# Reading a nanobody interface on a DUF192 domain protein from *Leptospira*

## The two chains and the site

Target, a DUF192 domain-containing protein from *Leptospira*: MKTRIGILLVLLTLSVCKQAESFPSQTNTPEVLFGSVADRVLKLEIANNPSTRATGLMYRTKLGEDEGMLFVFPRPDYLSFWMKNTLIPLSIGYFSEDMRLLESFDMKPNQTEEVYNARKPAMYALEVNQGWFAKHKIGKDAVLTLERKVSARD

Starting binder, a nanobody (VHH): QVQLAETGGGLVQPGGARTLSCAASESNIVFGAMGWYRQAPGKPRELVAEILTTGLPVYGDSLKGRFTISRDNAANTVNLQMNNLAPEDTALYYCNAGPHYTSKPYEYWGQGTQVTVSS

Computed backbone of the complex, before any changes:
């Protein structure tokens, strides 16, 4: 990982500042891309490493109508999600390794008594505003398509 | 088994300060949030502060800006600096850590450390 640091930190308030070049952004800059489920386009924030997956949408106060977070795992597994510290009403869709919708759930804000379990191995989880799947009549076997390939970084 | 080890509790005079510290026993687990809850006798447990892996802190409504939370992701530790303590801050303070998603298990709690503010 290449990291470039700006010269600004070397100089105090009265010091001459030098422009620093770019730095790698894989750890702190959210990866965003466009995808679709069936024919419905989404702007997706990607959670494909332990840190971004562990944080999810915690404490977010809004999510645009056709925006979501796509959780990407290194292999199919029986996934479980809950709504601890998650303020927005969400729906989750579990997708197979072949990127087909397996099932979806509506999830209550701040709910930690119930865990929303995938009943089949999933490799992707998509969080959107609650009711998004129903509103767009998106059901089992709907295809998730991304503008570029994404993989788990662990 | 993940264990959360809390330190820094004890007796303090009004107006005093304390730093609570919590360390997770396994450093290879990434917690989406780490933080502190408290429970005074006869009251429900309430959020004091928590902090995301990104460094975003969240404070409970009753703190009046007197507390500061920080975490060290590499060490899996979280610290709570409590200033200008008052008798109303007397409580059992619990460390809490957990992810947004669960693969197993889910949420961890410390045993609690008592902070007592006496006049």
């Amino acid at each position: 990982m290449k990291t470039r640091i700006g010269i600004l930190l070397v100089l105090l308030t009265l010091s001459v500042c030098k422009q620093a070049e770019s730095f790698p952004s894989q750890t702190n800059t959210p990866e965003v891309l466009f995808g679709s489920v069936a024919d419905r386009v989404l702007k997706l924030e990607i959670a494909n490493n332990p840190s971004t997956r562990a944080t999810g949408l915690m404490y977010r106060t809004k999510l645009g109508e056709d925006e979501g977070m796509l959780f990407v795992f290194p292999r199919p597994d029986y996934l479980s999600f809950w709504m601890k510290n998650t303020l927005i009403p969400l729906s989750i869709g579990y997708f197979s390794e072949d990127m087909r919708l397996l099932e979806s759930f509506d999830m209550k804000p701040n709910q930690t008594e119930e865990v929303y379990n995938a009943r089949k191995p999933a490799m992707y989880a998509l969080e959107v505003n609650q009711g998004w799947f129903a509103k767009h009549k998106i059901g089992k076997d709907a295809v998730l398509t991304l503008e570029r390939k994404v993989s788990a970084r662990d | 088994q993940v264990q959360l080890a809390e330190t820094g509790g004890g007796l303090v005079q009004p107006g005093g300060a304390r730093t609570l510290s919590c360390a997770a026993s396994e450093s290879n687990i990434v917690f989406g949030a780490m933080g502190w809850y408290r429970q005074a006798p006869g009251k429900p447990r309430e959020l004091v502060a928590e902090i995301l892996t990104t460094g975003l802190p969240v404070y409970g409504d009753s703190l009046k800006g007197r507390f500061t939370i920080s975490r060290d992701n590499a060490a899996n530790t979280v610290n709570l600096q409590m200033n200008n303590l008052a008798p109303e801050d007397t409580a059992l303070y619990y460390c809490n850590a957990g992810p947004h998603y669960t693969s197993k298990p889910y949420e961890y709690w410390g045993q609690g450390t008592q902070v007592t503010v006496s006049s």

Residues are numbered sequentially along each chain as shown, not by an antibody scheme. Structures and outcomes alike are computed: a prediction model's view of the interface decides each verdict, and nothing is measured in an assay.

The target surface of interest combines a short helical stretch (Pro50, Ser51, Arg53, Ala54, Thr55) with loops carrying Met58 and Tyr59, then Asp77 through Trp82, then Lys84 and Asn85. Phe73 lies on a strand nearby. The surface is mostly greasy and aromatic, with positive charge at Arg53 and Lys84. The starting nanobody has no reliably predicted placement on it, so the first comparisons come without trustworthy contacts. Throughout, "the parent" means the best design so far.

## CDR1 at Gly32, and the first CDR2 and CDR3 positions

The first mutant carries p.Gly32Thr, in CDR1 of the binder. It is predicted to bind worse than the parent, which stays as it is. Neither model gives a dependable pose, so contacts cannot explain the result. Threonine adds a branched side chain where glycine has none, and that extra bulk may be unwelcome.

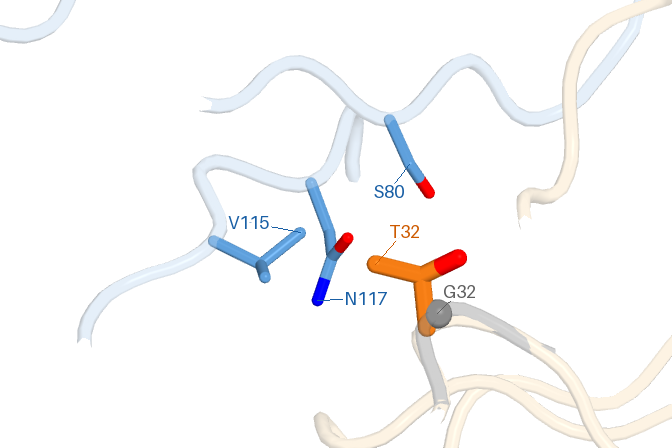
Close-up of p.Gly32Thr, old side chain gray and new one orange, with target residues Ser80, Val115 and Asn117 in blue; the old binder is laid onto the new pose. Here and below, any dashes link polar atoms that lie close in one sampled model; a bond that most other predictions lack is treated as absent in the text.

The next mutant has p.Gly32Ile at the same position. It also underperforms the parent in silico and is not carried forward. Isoleucine is greasy where threonine is partly polar, so bulk is a likelier common problem than polarity, though again no reliable pose exists to test the idea.

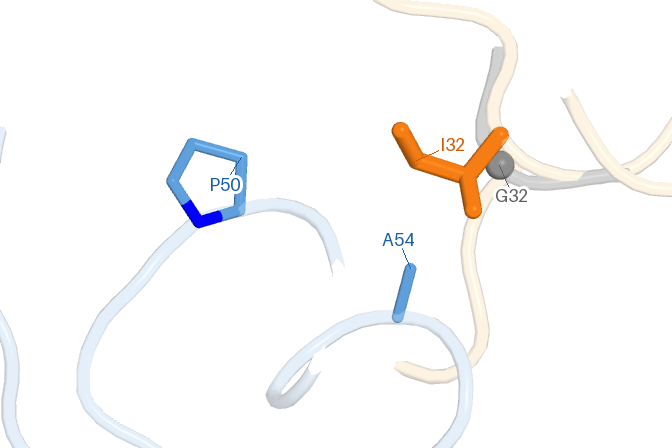
Close-up of p.Gly32Ile with target residues Pro50 and Ala54, the old binder laid onto the new pose.

Two changes come together in the following mutant: p.Leu52Ile in CDR2 and p.His100Phe in CDR3. The pair is predicted to be harmful, and the parent is kept. The contacts remain undefined before and after, so neither the reshaped aliphatic side chain nor the swap of histidine for a purely hydrophobic ring can be blamed separately.

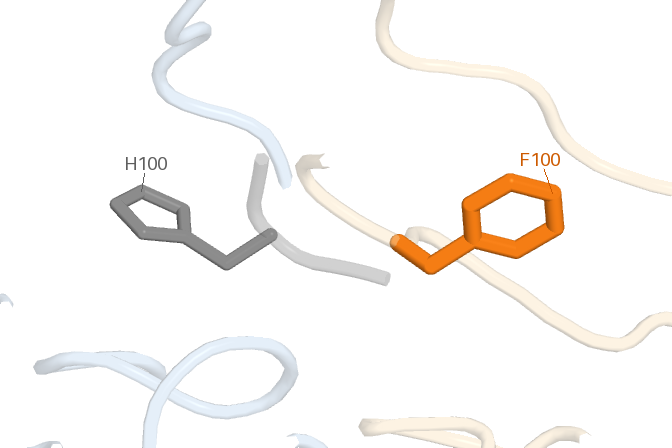
Close-up of p.His100Phe, the old binder laid onto the new pose, with no target residue close enough to be drawn.

In CDR3, p.Tyr101Leu replaces an aromatic residue with a smaller aliphatic one. Predicted affinity is lower, and Tyr101 stays. With no dependable contacts on either side, the loss of the ring and its hydroxyl is only a possible reason.

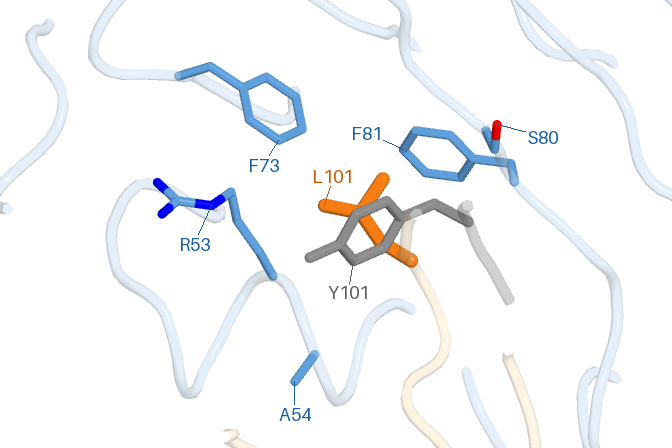
Close-up of p.Tyr101Leu with target residues Arg53, Ala54, Phe73, Ser80 and Phe81.

## CDR2 against the helix and the Met58–Tyr59 loop

This mutant pairs p.Thr53Asn in CDR2 with p.Tyr106Ser in CDR3. It outperforms the parent in silico, and both changes are carried forward. A usable picture of the interface now appears: the Asn53 side chain hydrogen-bonds to target Ser51, including its backbone, and to Thr55, while Ser106 makes only marginal contact with Trp82. Asparagine's polar amide suits this polar patch, which may account for the gain, but the pair does not separate the two effects.

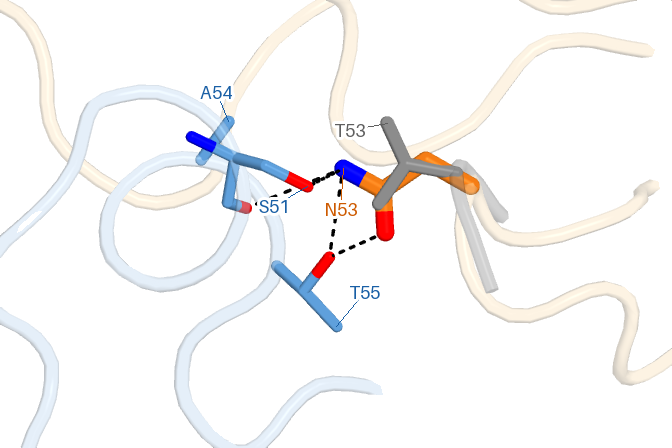
Close-up of p.Thr53Asn with target residues Ser51, Ala54 and Thr55.

Next come p.Gly32Asn and p.Leu52Pro together. This mutant is predicted to bind much worse, so the parent stands. In the parent, Gly32 lightly touches target Ala54, Thr55 and Met58, and Leu52 packs against Met58 and Tyr59. The mutant has no reliable pose. Proline's rigid ring is a poor stand-in for leucine's flexible side chain, but asparagine changes at the same time, so the blame cannot be divided.

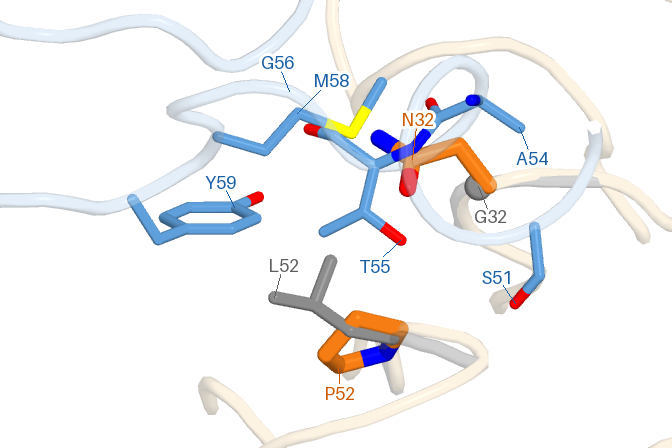
Close-up of p.Gly32Asn and p.Leu52Pro with target residues Ser51, Ala54, Thr55, Gly56, Met58 and Tyr59, the mutant laid onto the earlier pose.

A single change, p.Asn53Gly, tests the new CDR2 residue. The mutant is predicted to bind more weakly, and Asn53 remains. Its hydrogen bonds to target Ser51 and Thr55 disappear, leaving slight contact with the same residues. Glycine has no side chain with which to replace them, which probably explains the drop.

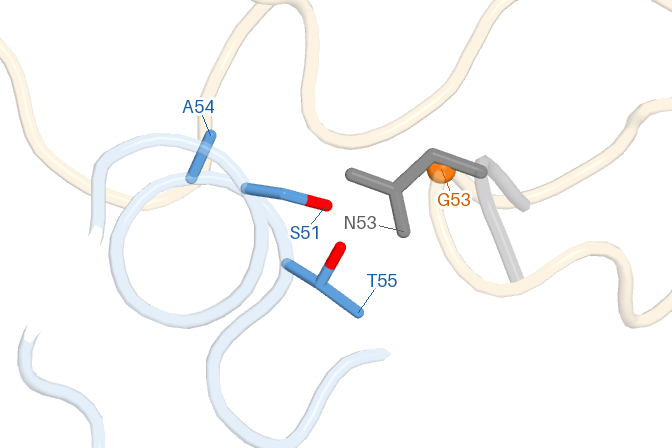
Close-up of p.Asn53Gly with target residues Ser51, Ala54 and Thr55.

With p.Leu52Met, one flexible hydrophobic residue replaces another. The change is nevertheless predicted to be strongly harmful, and Leu52 is retained. The parent's packing on target Met58 and Tyr59 gives way to a model with no dependable pose. Since methionine is also greasy, the shape of the side chain seems to matter here as well as its hydrophobicity.

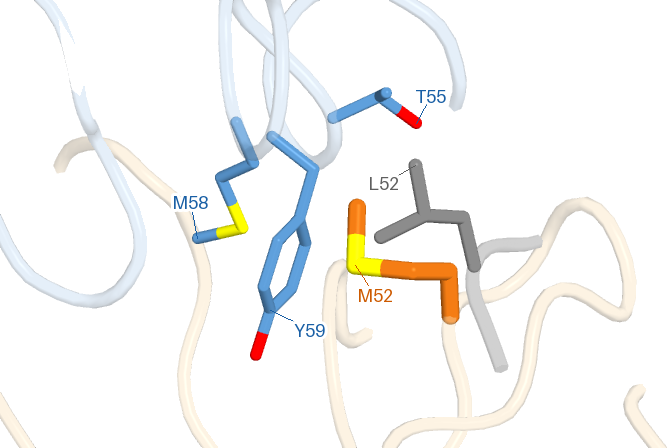
Close-up of p.Leu52Met with target residues Thr55, Met58 and Tyr59.

The next mutant combines p.Glu50Tyr and p.Val58Trp, both in CDR2. Its predicted affinity is far lower than the parent's, which is kept. In the parent, Glu50 hydrogen-bonds to target Tyr59 and Asn85, and Val58 packs on Tyr59. The mutant loses a reliable pose. It exchanges a charged residue and a compact one for large aromatics, and crowding may be the reason, but the two changes are not tested apart.

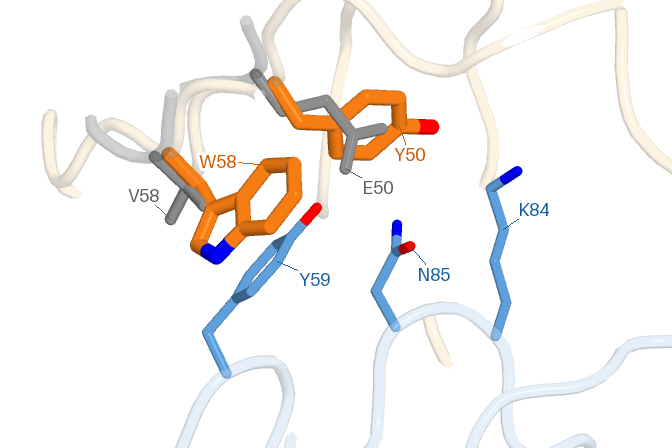
Close-up of p.Glu50Tyr and p.Val58Trp with target residues Tyr59, Lys84 and Asn85.

## CDR3 along the Tyr78–Trp82 loop, with Val30 beside it

In CDR3, p.Thr102Met is the only change. This mutant is predicted to bind better and becomes the parent. Thr102 shares a backbone-to-backbone hydrogen bond with target Ser80; Met102 loses it and merely grazes that residue, while neighboring Tyr101 now packs on Ser80. These contacts alone do not clearly explain the improvement.

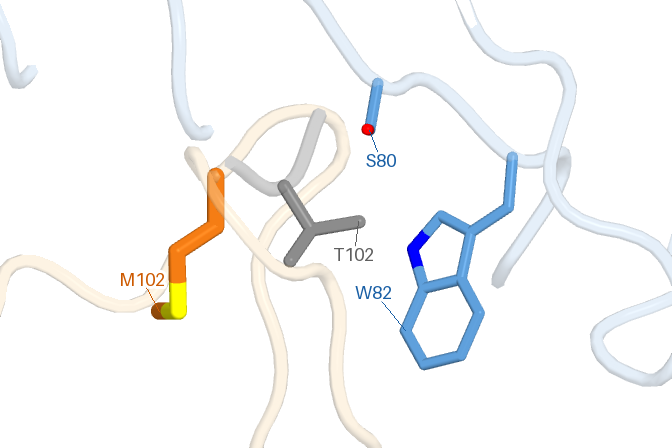
Close-up of p.Thr102Met with target residues Ser80 and Trp82.

Another CDR3 pair follows: p.His100Met and p.Ser103Gly. It falls far short of the parent in silico and is dropped. His100 is richly engaged in the parent: its backbone bonds to that of target Ala54, and its side chain packs among Gly56, Met58, Phe71, Phe81, Thr86 and Glu127 while hydrogen-bonding to Thr86, Glu127 and the backbone of Trp82. Ser103 only brushes Tyr78 and Ser80. Methionine cannot replace histidine's side-chain hydrogen bonds, a plausible cause, though the glycine is changed too.

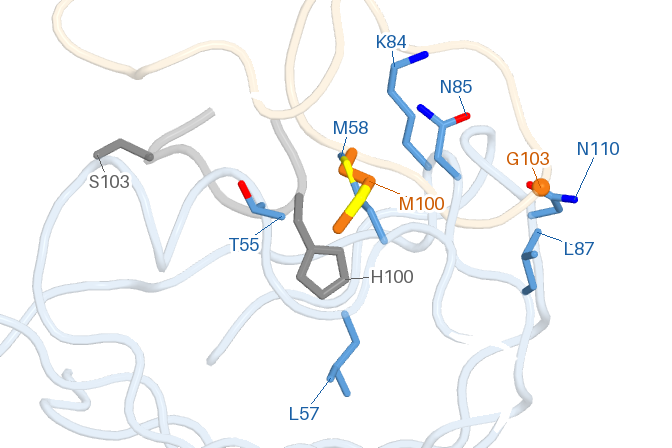
Close-up of p.His100Met and p.Ser103Gly with target residues Thr55, Leu57, Met58, Lys84, Asn85, Leu87 and Asn110, the mutant laid onto the earlier pose.

Back in CDR1, p.Val30Ala joins p.Gly32Thr. The combination is predicted to be very harmful, and the parent holds. Val30 packs on target Pro50 and Ala54, and Gly32 lightly meets Ala54, Thr55 and Met58; the mutant has no dependable pose. Alanine offers less greasy surface than valine. However, p.Gly32Thr already scores poorly by itself in the starting design, so the share due to Val30 is unknown.

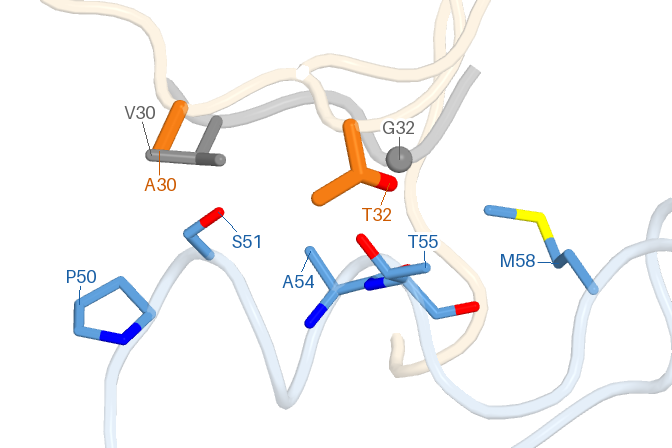
Close-up of p.Gly32Thr and p.Val30Ala with target residues Pro50, Ser51, Ala54, Thr55 and Met58.

Now p.His100Met returns, this time beside p.Pro99Ala. This mutant is predicted to bind more tightly, and both changes enter the parent. Pro99 had packed on target Ala54 and bonded to Trp82 through its backbone; Ala99 only skims Trp82. Met100 gives up histidine's broad network and packs on Phe81.

Elsewhere, Val30 moves its packing from Ala54 to Ser51, and Ser103 gains a backbone-to-backbone bond with Ser80. Glu50 loses a salt bridge with Lys84, and Tyr101 loses its packing on Phe73. The listed contacts do not account for the gain. Smaller, less rigid Ala99 may let the loop accommodate Met100, but no mutant isolates either change.

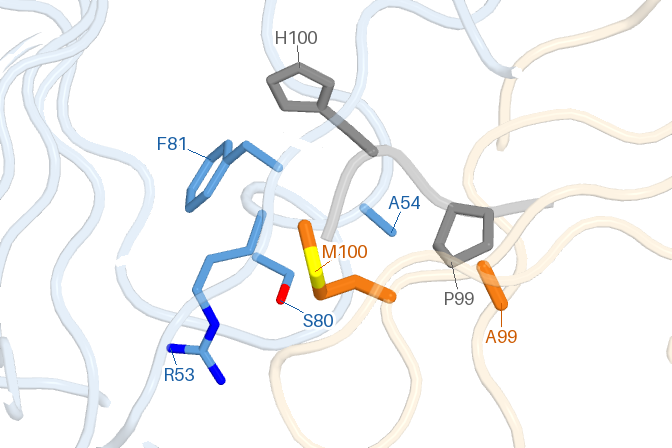
Close-up of p.His100Met and p.Pro99Ala with target residues Arg53, Ala54, Ser80 and Phe81, the old binder laid onto the new pose.

## The end of CDR3, from position 103 to 107

Here p.Ser103Tyr is combined with p.Glu107Leu. Together they are predicted to be harmless, roughly level with the parent, which is retained. Tyr103 keeps the backbone bond to target Ser80 and adds packing on Phe73, Pro74, Asp77 and Leu79. Leu107 still packs on Trp82 and also on Lys84, but cannot keep glutamate's salt bridge with Lys84.

Glu50 picks up a salt bridge to that lysine, while Asn96 loses its hydrogen bond there, and Met100 and Pro105 no longer pack on Phe81. Gains and losses may simply offset one another.

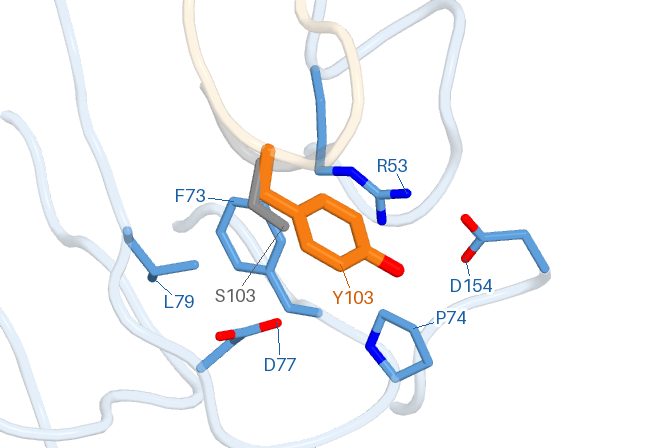
Close-up of p.Ser103Tyr with target residues Arg53, Phe73, Pro74, Asp77, Leu79 and Asp154.

On its own, p.Ser103Gly now goes into the parent that carries Ala99 and Met100. Predicted affinity is higher, and Gly103 is carried forward. The backbone bond to target Ser80 survives because it never depended on the serine side chain. Met100 gains packing on Ala54, and the Lys104 side chain hydrogen-bonds to the backbone of Tyr78, although Pro105 loses its packing on Val115. Glycine's small size may help the loop settle.

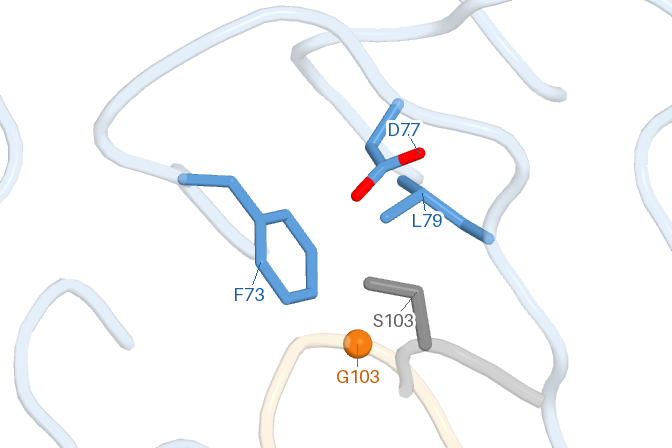
Close-up of p.Ser103Gly with target residues Phe73, Asp77 and Leu79.

Finally, p.Ser106Tyr restores the residue found in the starting design. This mutant outperforms its parent in silico, and the change is kept. Both serine and tyrosine make only marginal contact with target Trp82, so the contacts leave the improvement unexplained.

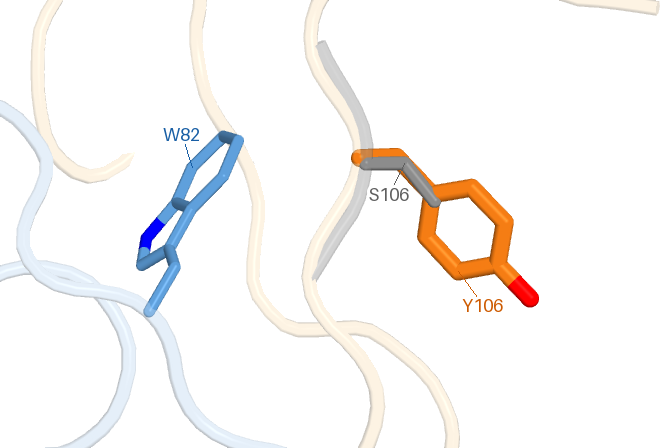
Close-up of p.Ser106Tyr with target residue Trp82.

## The assembled interface

The last mutant is the overall best, predicted to bind far better than the starting design and with a confidently modelled interface. It differs from the start by p.Thr53Asn, p.Pro99Ala, p.His100Met, p.Thr102Met and p.Ser103Gly.

Final binder: QVQLAETGGGLVQPGGARTLSCAASESNIVFGAMGWYRQAPGKPRELVAEILNTGLPVYGDSLKGRFTISRDNAANTVNLQMNNLAPEDTALYYCNAGAMYMGKPYEYWGQGTQVTVSS

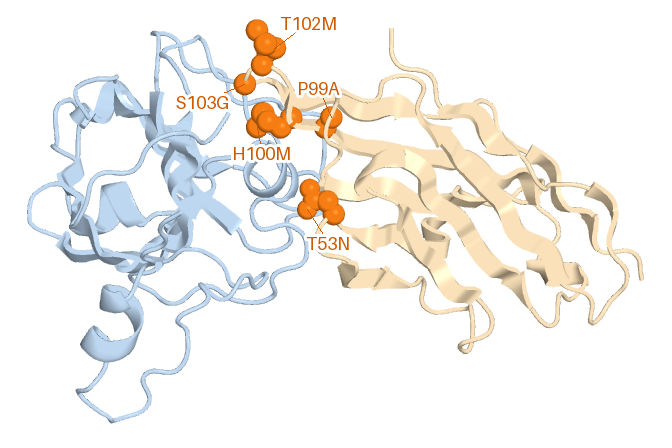
The whole final complex, target pale blue and binder pale orange, with the side chains that differ from the start shown as orange spheres.

## What this target wants from a binder

The predictions favor a compact hydrophobic base in CDR1 and CDR2. Val30 rests on target Pro50 and Ser51, while Leu52 and Val58 cover Met58 and Tyr59. Leu52 looks particularly exacting: methionine alone is strongly disfavored, and isoleucine and proline fail in combinations. Gly32 is best left without a side chain, since threonine and isoleucine each lower predicted affinity, and asparagine appears only in a failing pair.

Beside that base, polar groups have specific partners. Position 53 favors asparagine, which reaches Ser51 and Thr55; removing its side chain is predicted to hurt. Glu50 pairs with Tyr59 and Asn85, and Glu107 with positively charged Lys84, which also bonds to Asn96. Keeping these acids is sensible, but their replacements were tried only in pairs, and the one at Glu107 came out neutral.

Along CDR3, the predictions favor a flexible hydrophobic side chain at position 100, against Arg53, Ala54 and Phe81, when alanine sits at 99. Methionine at 100 fares badly beside Pro99 and Gly103, yet Gly103 later helps once Ala99 is present, so context appears decisive. Position 103 needs its backbone bond to Ser80 more than any side chain. Methionine at 102 and tyrosine at 106 are favored for reasons the contacts do not show.

What to avoid, on this evidence, is added bulk at Gly32, reshaping Leu52, and judging a CDR3 residue without its neighbors.